# Fitting a minibinder to a CYTH domain

An aspartate sits in a loop between two strands of the target, a CYTH domain-containing protein from Bacillaceae. It offers a partner both a negative charge and a backbone to hydrogen-bond with, while the flanking strands supply nonpolar surface. Here we compare variants of a 63-residue minibinder modelled against this site. Nothing has been tested at the bench, so all structures and changes in binding are computed predictions.

Target sequence: MSQEIEIEFKNLLTKDEYAQLLQYFNVSANDFIEQTNDYFETKQFDLKTNHAALRIRQKEDNYQLTLKEPNPDGAGLLETHCTLTDHEADQWKQGHIIPKPNIDTRLKHLGIASHQLTYGGALMTKRVEMAYHDTIIVLDKSQYNGNEDYELELEARDETYGQRIFTKLLDDFAIPKRKTPNKIERFYQSM

Starting binder sequence: MSRNDPYTLEIYRIEKDGKLYTVYVKITKGGEKVLLFIVDPNGKIKRFRILRSEVLKTVEREI

Backbone model:
Amino acid sequence: MSQEIEIEFKNLLTKDEYAQLLQYFNVSANDFIEQTNDYFETKQFDLKTNHAALRIRQKEDNYQLTLKEPNPDGAGLLETHCTLTDHEADQWKQGHIIPKPNIDTRLKHLGIASHQLTYGGALMTKRVEMAYHDTIIVLDKSQYNGNEDYELELEARDETYGQRIFTKLLDDFAIPKRKTPNKIERFYQSM
Amino acid sequence: MSRNDPYTLEIYRIEKDGKLYTVYVKITKGGEKVLLFIVDPNGKIKRFRILRSEVLKTVEREI
């Protein structure tokens, strides 16, 4: 199995900047995908301390449990996935953690027992993706803990090209660079 | 030690009848291809979420 570094650039947007980009890209209502991310953590924030994150992502009627953690072999993230039924997802959100073997094994490596996990809450995202000059542009509207924010992401094949395209996009729309913590960071900071 | 297989973005340019199409594909863990976008010669974007065995058929149909 090979590893590759994915290059991503992120910038928070104002509501007006988000609207301008939707208009520029001719985004219609049917282009959006709605996702719910339900985050889990220990009371001591052990996942955060290990630079890890645990979530259930719902797209339509599919539930995927994902543990993200630092790649022990280098750059990037190690992601461990398993599918949950509706019942299992509901049990997790009620605080009844049904252990999943592959996830449990990874949690034990981090020193975390599954029973220590508690439901942290939901982040809902309305997302659209589009092609832009050999990059992928993502526009996200996220809602969590009584907050709402807007985010531009750009995924590129390499850093230098991606940075150039991202900088040009921001400049073309007079969008200033903004410190943009990842979504799970913003979620927990707002709690 | 297990290896990670991070997603890879691939961009293909396909010329057909003098017209240029651009195809965006992600490669998942285990080498599966996911078709994301086809950009036609006029710049119009069609969005997809087509997995491995259907990718070639879909590209052939759309170009």
């Amino acid at each position: 199995m090979s590893q590759e570094i994915e290059i991503e650039f992120k910038n928070l947007l104002t509501k007006d900047e988000y609207a301008q980009l939707l208009q520029y890209f001719n985004v219609s209502a049917n282009d959006f995908i709605e996702q719910t991310n339900d985050y889990f953590e220990t009371k001591q924030f052990d996942l955060k301390t290990n630079h890890a994150a645990l979530r259930i992502r719902q797209k339509e009627d599919n539930y995927q449990l994902t543990l993200k953690e630092p790649n022990p072999d280098g750059a990037g993230l190690l992601e461990t996935h398993c599918t949950l039924t509706d019942h299992e997802a509901d049990q997790w959100k009620q605080g009844h953690i049904i252990p999943k073997p592959n996830i449990d094994t990874r949690l034990k490596h981090l020193g975390i027992a599954s029973h220590q996990l508690t439901y942290g809450g939901a982040l809902m995202t309305k997302r659209v993706e589009m092609a832009y000059h050999d990059t992928i542009i993502v526009l996200d509207k996220s809602q969590y803990n009584g907050n709402e924010d807007y985010e531009l992401e750009l995924e590129a094949r390499d850093e230098t090209y991606g940075q150039r395209i991202f900088t040009k996009l921001l400049d073309d729309f007079a969008i200033p660079k903004r410190k943009t913590p990842n979504k799970i960071e913003r979620f927990y900071q707002s709690m | 030690m297990s290896r990670n297989d991070p997603y890879t973005l691939e961009i293909y340019r396909i010329e057909k009848d003098g017209k240029l199409y651009t195809v965006y594909v992600k490669i998942t863990k285990g080498g599966e291809k996911v078709l994301l976008f086809i950009v036609d010669p006029n710049g119009k974007i069609k969005r997809f979420r087509i997995l491995r065995s259907e990718v070639l058929k879909t590209v052939e149909r759309e170009i």

The aspartate is target Asp134, and binder Ile11, Arg13 and Tyr24 gather around it. Nearby, binder Phe37 lies across target Glu129, Met130, Ala131 and Ile136. Binder Lys26 and Arg47 form salt bridges with target Glu155 and Asp31, respectively.

Each design adds a mutation to the template, meaning the best design so far, and is compared with it. The starting binder is the first template.

## Design 1: F37M

F37M gives a predicted loss. In the template, Phe37 extends from the binder's third strand to cover target Glu129, Met130, Ala131 and Ile136. Methionine is also hydrophobic, but its flexible chain may be a poor substitute for a flat ring. The variant cannot be placed reliably on the target, so its contacts are unknown.

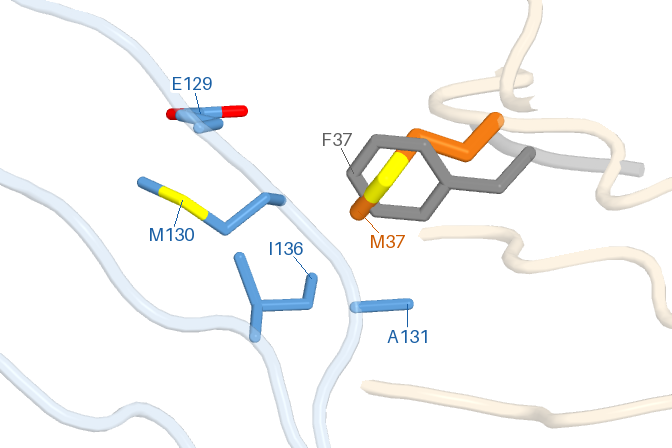
F37M, with the old side chain in gray, the new one in orange, and target Glu129, Met130, Ala131 and Ile136 in blue. These views use one predicted model apiece and draw its polar contacts as dashes; the discussion ignores those that don't recur across predictions.

## Design 2: F37L

With F37L, the result is a predicted loss. Leucine keeps the position nonpolar but is smaller than phenylalanine and branched. No dependable binding mode emerges, which suggests that hydrophobicity alone does not satisfy the patch around target Ala131 and Ile136.

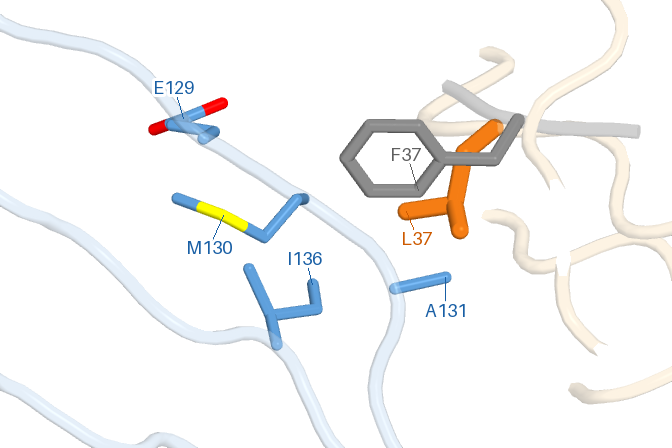
F37L laid onto the template's pose, beside target Glu129, Met130, Ala131 and Ile136.

## Design 3: F37N

A predicted loss follows F37N. Asparagine puts a small polar amide where the ring meets the target's strands, and burying an amide is costly unless it finds hydrogen-bond partners. The modelled complex is too uncertain to show whether it does.

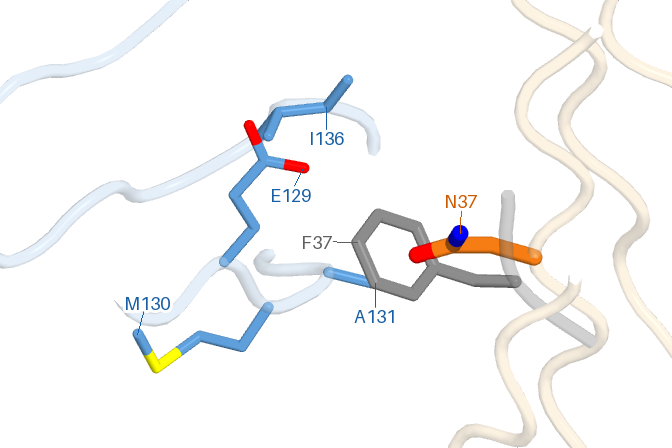
F37N superimposed on the template's pose, with target Glu129, Met130, Ala131 and Ile136.

## Design 4: K29I

K29I leaves predicted binding essentially unchanged. Lys29 lies in a binder loop and only grazes target Met1, so there seems to be little contact to lose. Isoleucine removes the positive charge without yielding a well-defined complex, and the template keeps its lysine.

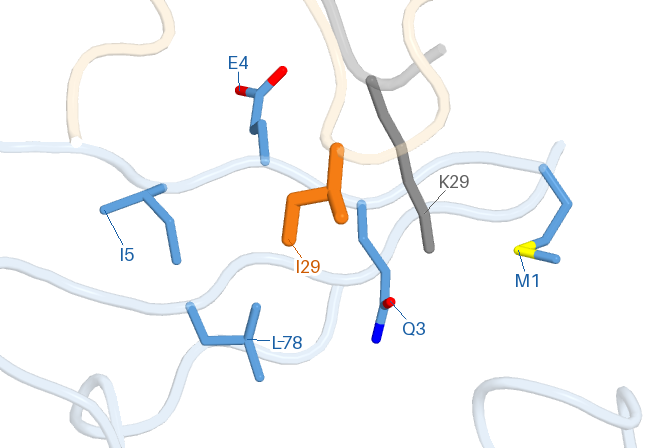
K29I with target Met1, Gln3, Glu4, Ile5 and Leu78.

## Design 5: F37G

The mutation F37G produces a predicted loss. Glycine removes the whole side chain that covers target Glu129, Met130, Ala131 and Ile136, and the binder's placement becomes uncertain. Its flexibility may also weaken the strand, but the missing ring is the simplest explanation common to all four replacements.

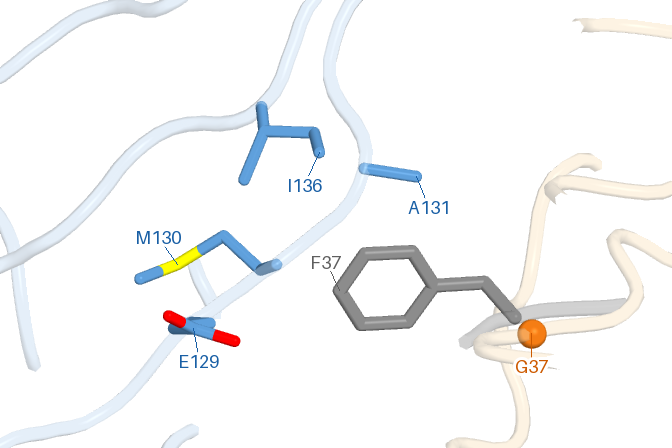
F37G laid onto the template's pose, near target Glu129, Met130, Ala131 and Ile136.

## Design 6: P6I

P6I results in a predicted loss. Binder Pro6 occupies the loop before the first strand and has no persistent target partner, while the variant has no reliable placement. Contacts therefore do not explain the result, although proline may help by restricting the loop's shape.

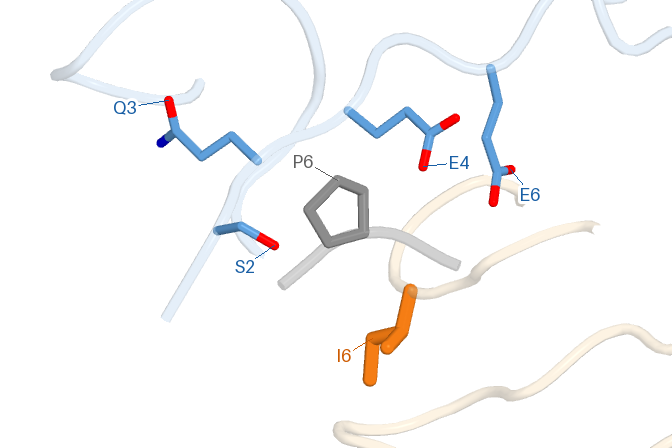
P6I overlaid on the template's pose, with target Ser2, Gln3, Glu4 and Glu6.

## Design 7: R13Q

For R13Q, the prediction is a loss. Arg13, on the binder's first strand, forms a salt bridge with target Asp134. Glutamine can donate hydrogen bonds but carries no charge. Losing the ion pair is a plausible cause, though the new interface is unresolved.

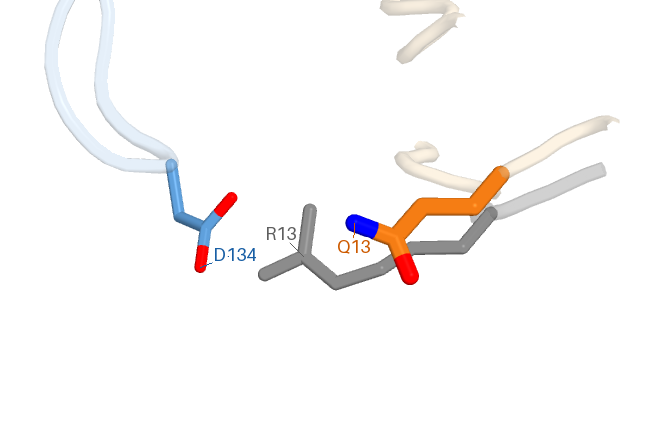
R13Q beside target Asp134.

## Design 8: I45L

I45L brings a predicted loss. Ile45, on the binder's fourth strand, rests against target Ala131. Leucine has the same volume but branches farther from the backbone and generally favors strands less. Either difference could matter, and without a trustworthy model of the complex we cannot separate them.

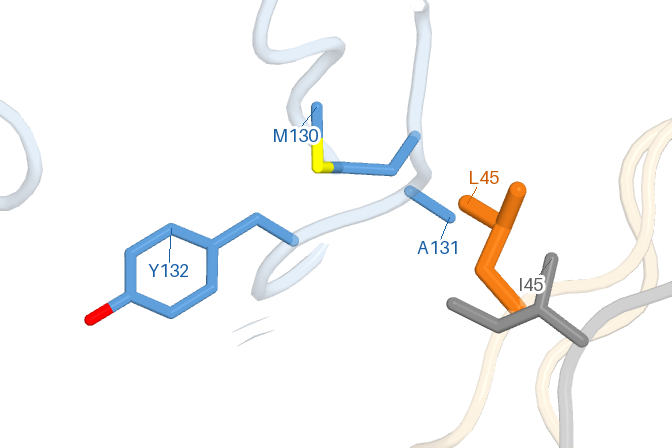
I45L laid onto the template's pose, with target Met130, Ala131 and Tyr132.

## Design 9: Y24L

The outcome of Y24L is a predicted loss. From the binder's second strand, Tyr24 lies against target Ala131 and Asp134 and hydrogen-bonds to the Asp134 backbone. Leucine has neither the ring nor the hydroxyl, so both roles probably suffer. Where the variant would sit is unclear.

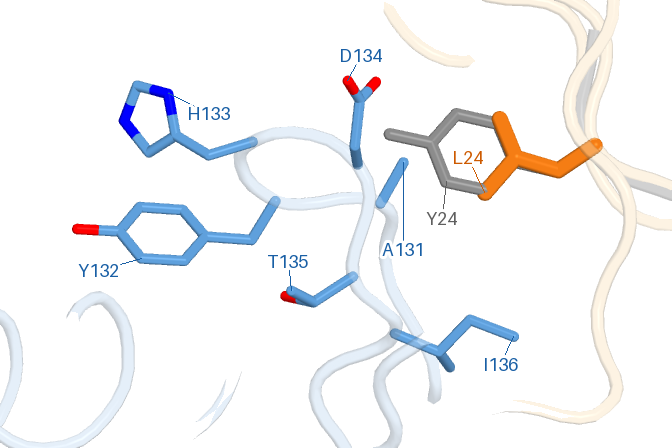
Y24L superimposed on the template's pose, with target Ala131 through Ile136.

## Design 10: R13M

R13M leads to a predicted loss. Methionine retains much of arginine's length but cannot form the salt bridge to target Asp134, and the variant finds no convincing orientation. Read alongside R13Q, this suggests that charge matters at binder position 13. The starting binder remains the template.

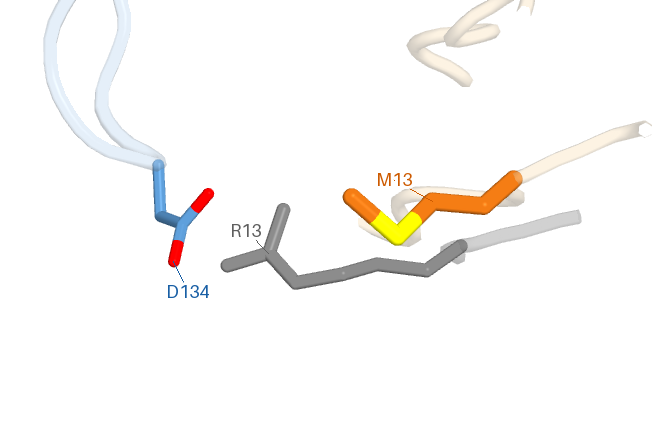
R13M beside target Asp134.

## Design 11: K29E

K29E gives a large predicted gain and becomes the template. Binder Lys29 only brushes target Met1, and Glu29 has no consistent partner at all. The binder shifts, however, so that its Tyr7 meets target Glu155 and hydrogen-bonds to the backbones of target Ile7 and Ala156.

Contacts at the mutated position do not account for the gain. Because K29I is neutral, removing the lysine seems insufficient, and the added negative charge may favor the new orientation from a distance.

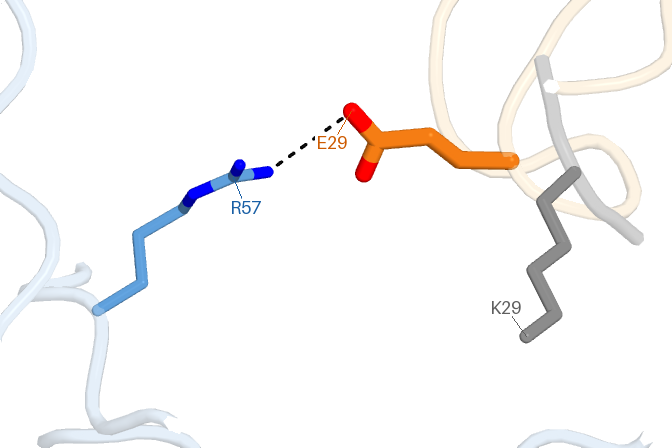
K29E with target Arg57, the previous binder laid onto the new pose.

## Design 12: I45Q

A predicted gain accompanies I45Q, which is carried forward. In the current template, binder Ile45 makes only marginal contact with target Ala131. Gln45 lies against that alanine and hydrogen-bonds to its backbone, something neither the isoleucine nor the leucine side chain can do.

The pose shifts again, separating binder Pro6 from target Glu4, and binder Tyr7 from target Ile7 and Glu155. The new hydrogen bond may help outweigh these lost contacts.

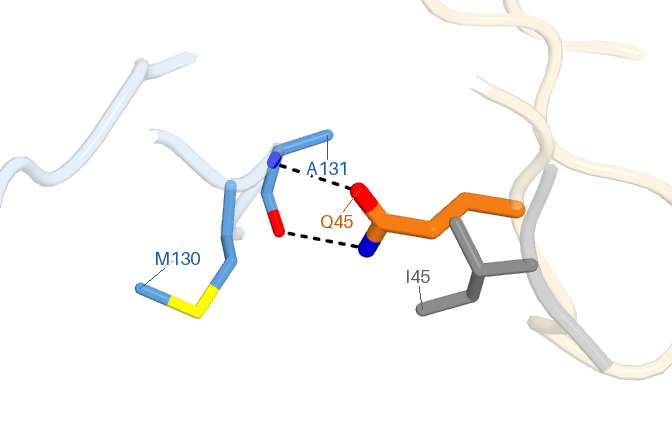
I45Q with target Met130 and Ala131.

## Design 13: I11R

I11R makes no appreciable difference to predicted binding. Ile11, on the binder's first strand, touches target Asp134, and arginine adds a salt bridge to that contact. As the pose shifts, however, binder Arg13 loses its own bridge to Asp134, and binder Tyr24 moves its hydrogen bond from the aspartate's backbone to its side chain.

Binder Tyr7 and Lys33 pick up target Glu155 and Glu60, respectively, but around Asp134 one arginine appears simply to replace another. The template keeps Ile11.

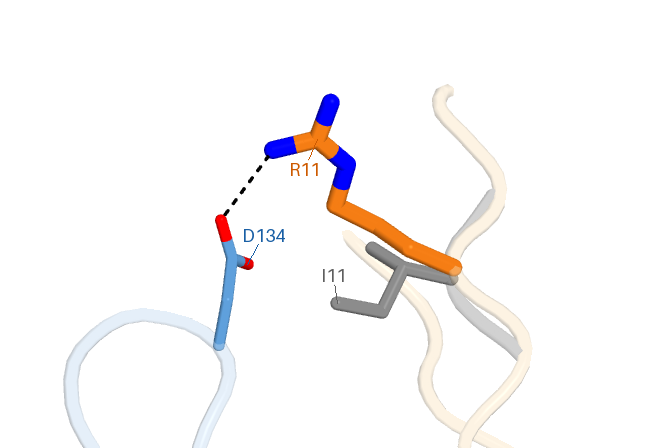
I11R with target Asp134, the previous binder laid onto the new pose.

## Design 14: R3D

R3D yields a predicted gain and joins the template. Arg3, in the binder's N-terminal loop, has no lasting target contact. Asp3 forms salt bridges with target Lys10 and Lys183, and its backbone hydrogen-bonds to target Arg57. This basic cluster plausibly prefers an acid, even with target Glu151 and Glu153 close by.

In the adjusted pose, binder Met1 also settles against target Ala53 and Lys68, and its backbone hydrogen-bonds to target Asn182.

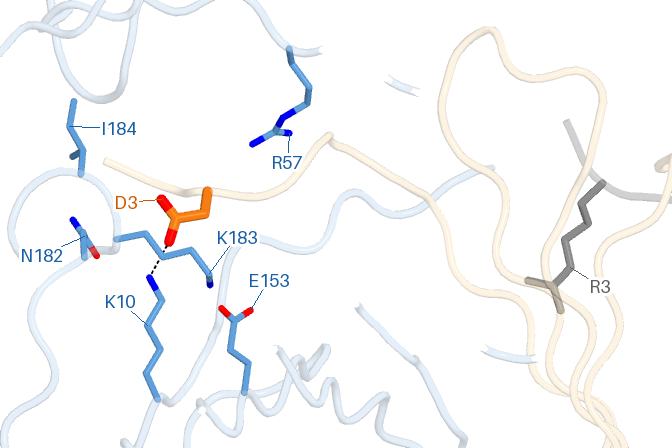
R3D with target Lys10, Arg57, Glu153, Asn182, Lys183 and Ile184, the previous binder laid onto the new pose.

## Design 15: G31E

With G31E comes a predicted gain, and the mutation is retained. Gly31, in a binder loop, makes no regular contact, whereas glutamate reaches target Lys59 to form a salt bridge.

Other contacts rearrange. Binder Asp5 gives up its bridges to target Arg57 and Lys59, and binder Met1 trades target Ala53 for Glu69. The backbone of binder Asp3 gains a hydrogen bond to target Arg55, and binder Tyr7 regains the backbone of target Ile7. The benefit may reflect this whole exchange.

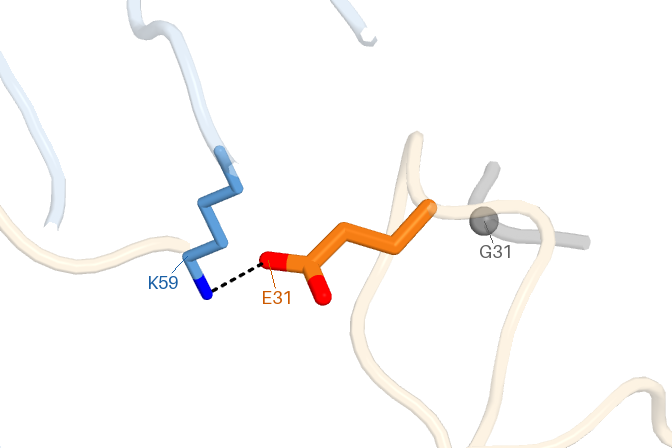
G31E with target Lys59, the previous binder laid onto the new pose.

## Design 16: S2N

S2N is predicted to be neutral. Binder Ser2 hydrogen-bonds to target Lys68 through its backbone, an interaction that asparagine preserves while adding a hydrogen bond to target Glu6. Binder Tyr7 also meets that glutamate, but binder Met1 leaves target Glu69. The extra bond may do little more than replace one to water, and Ser2 stays.

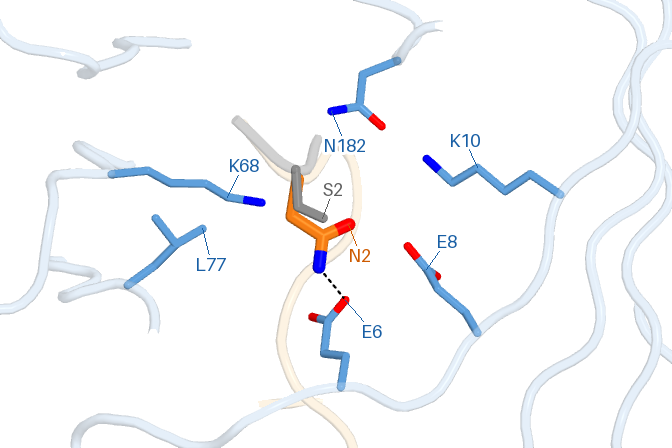
S2N with target Glu6, Glu8, Lys10, Lys68, Leu77 and Asn182.

## Design 17: Y7N

Predicted binding holds about level with Y7N. On the binder's first strand, Tyr7 lies against target Glu155 and hydrogen-bonds to the backbones of target Ile7 and Ala156. Asparagine instead hydrogen-bonds to Glu155, which may compensate for what the tyrosine provides. The template is unchanged.

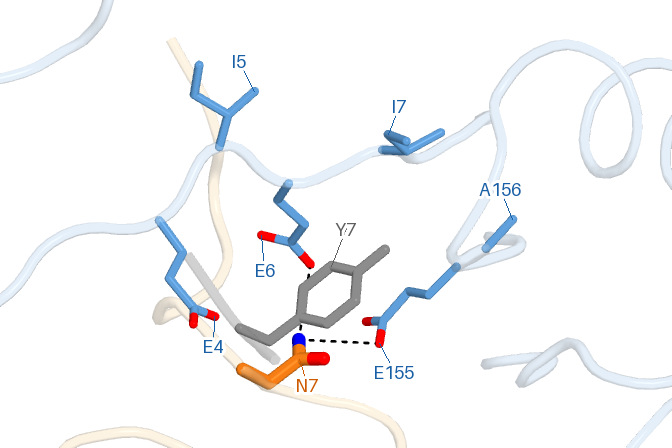
Y7N with target Glu4 through Ile7, Glu155 and Ala156.

## Design 18: R49Y

R49Y gives neither a clear predicted gain nor a loss. Arg49, on the binder's fourth strand, forms a salt bridge with target Glu60. Tyrosine instead leans against target Ile33 and Glu60, while binder Met1 loses touch with target Glu69. Surface contact apparently substitutes for the ion pair at about equal value, and Arg49 is kept.

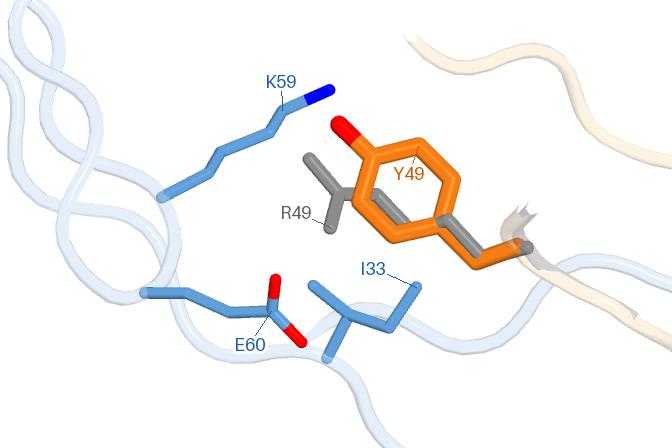
R49Y with target Ile33, Lys59 and Glu60.

## The best design

The best design is design 15, which carries R3D/K29E/G31E/I45Q. It shows a large predicted gain over the starting binder, and its interface is modelled with confidence.

Its sequence is: MSDNDPYTLEIYRIEKDGKLYTVYVKITEGEEKVLLFIVDPNGKQKRFRILRSEVLKTVEREI

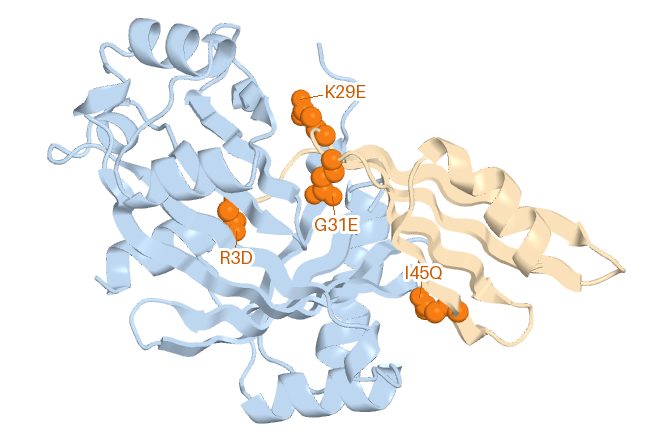
The whole complex, with the target in pale blue, the binder in pale orange and the R3D/K29E/G31E/I45Q side chains as orange spheres.

## What this target wants from a binder

At the center of the interface, the predictions favor an aromatic ring at binder position 37 to cover target Glu129 through Ala131 and Ile136. Beside it, they favor tyrosine at 24 and glutamine at 45, each combining close contact with a hydrogen bond to the target's backbone. Arginine at binder position 13 pairs with target Asp134, and a second arginine at 11 adds no evident benefit.

In the binder's loops, the predictions favor acids. Aspartate at 3 faces the basic cluster around target Lys10, and glutamate at 31 reaches target Lys59. Glutamate at 29 brings the largest predicted gain, though its role remains unclear: in the best design it touches target His81 and lies near the like charge of target Glu4.

Binder positions 2, 7 and 49 tolerate the alternatives tested. The changes to avoid, judging from predictions on the starting binder, are replacing the rings at 24 and 37 with nonaromatic residues, neutralizing Arg13, and introducing isoleucine at 6 or leucine at 45.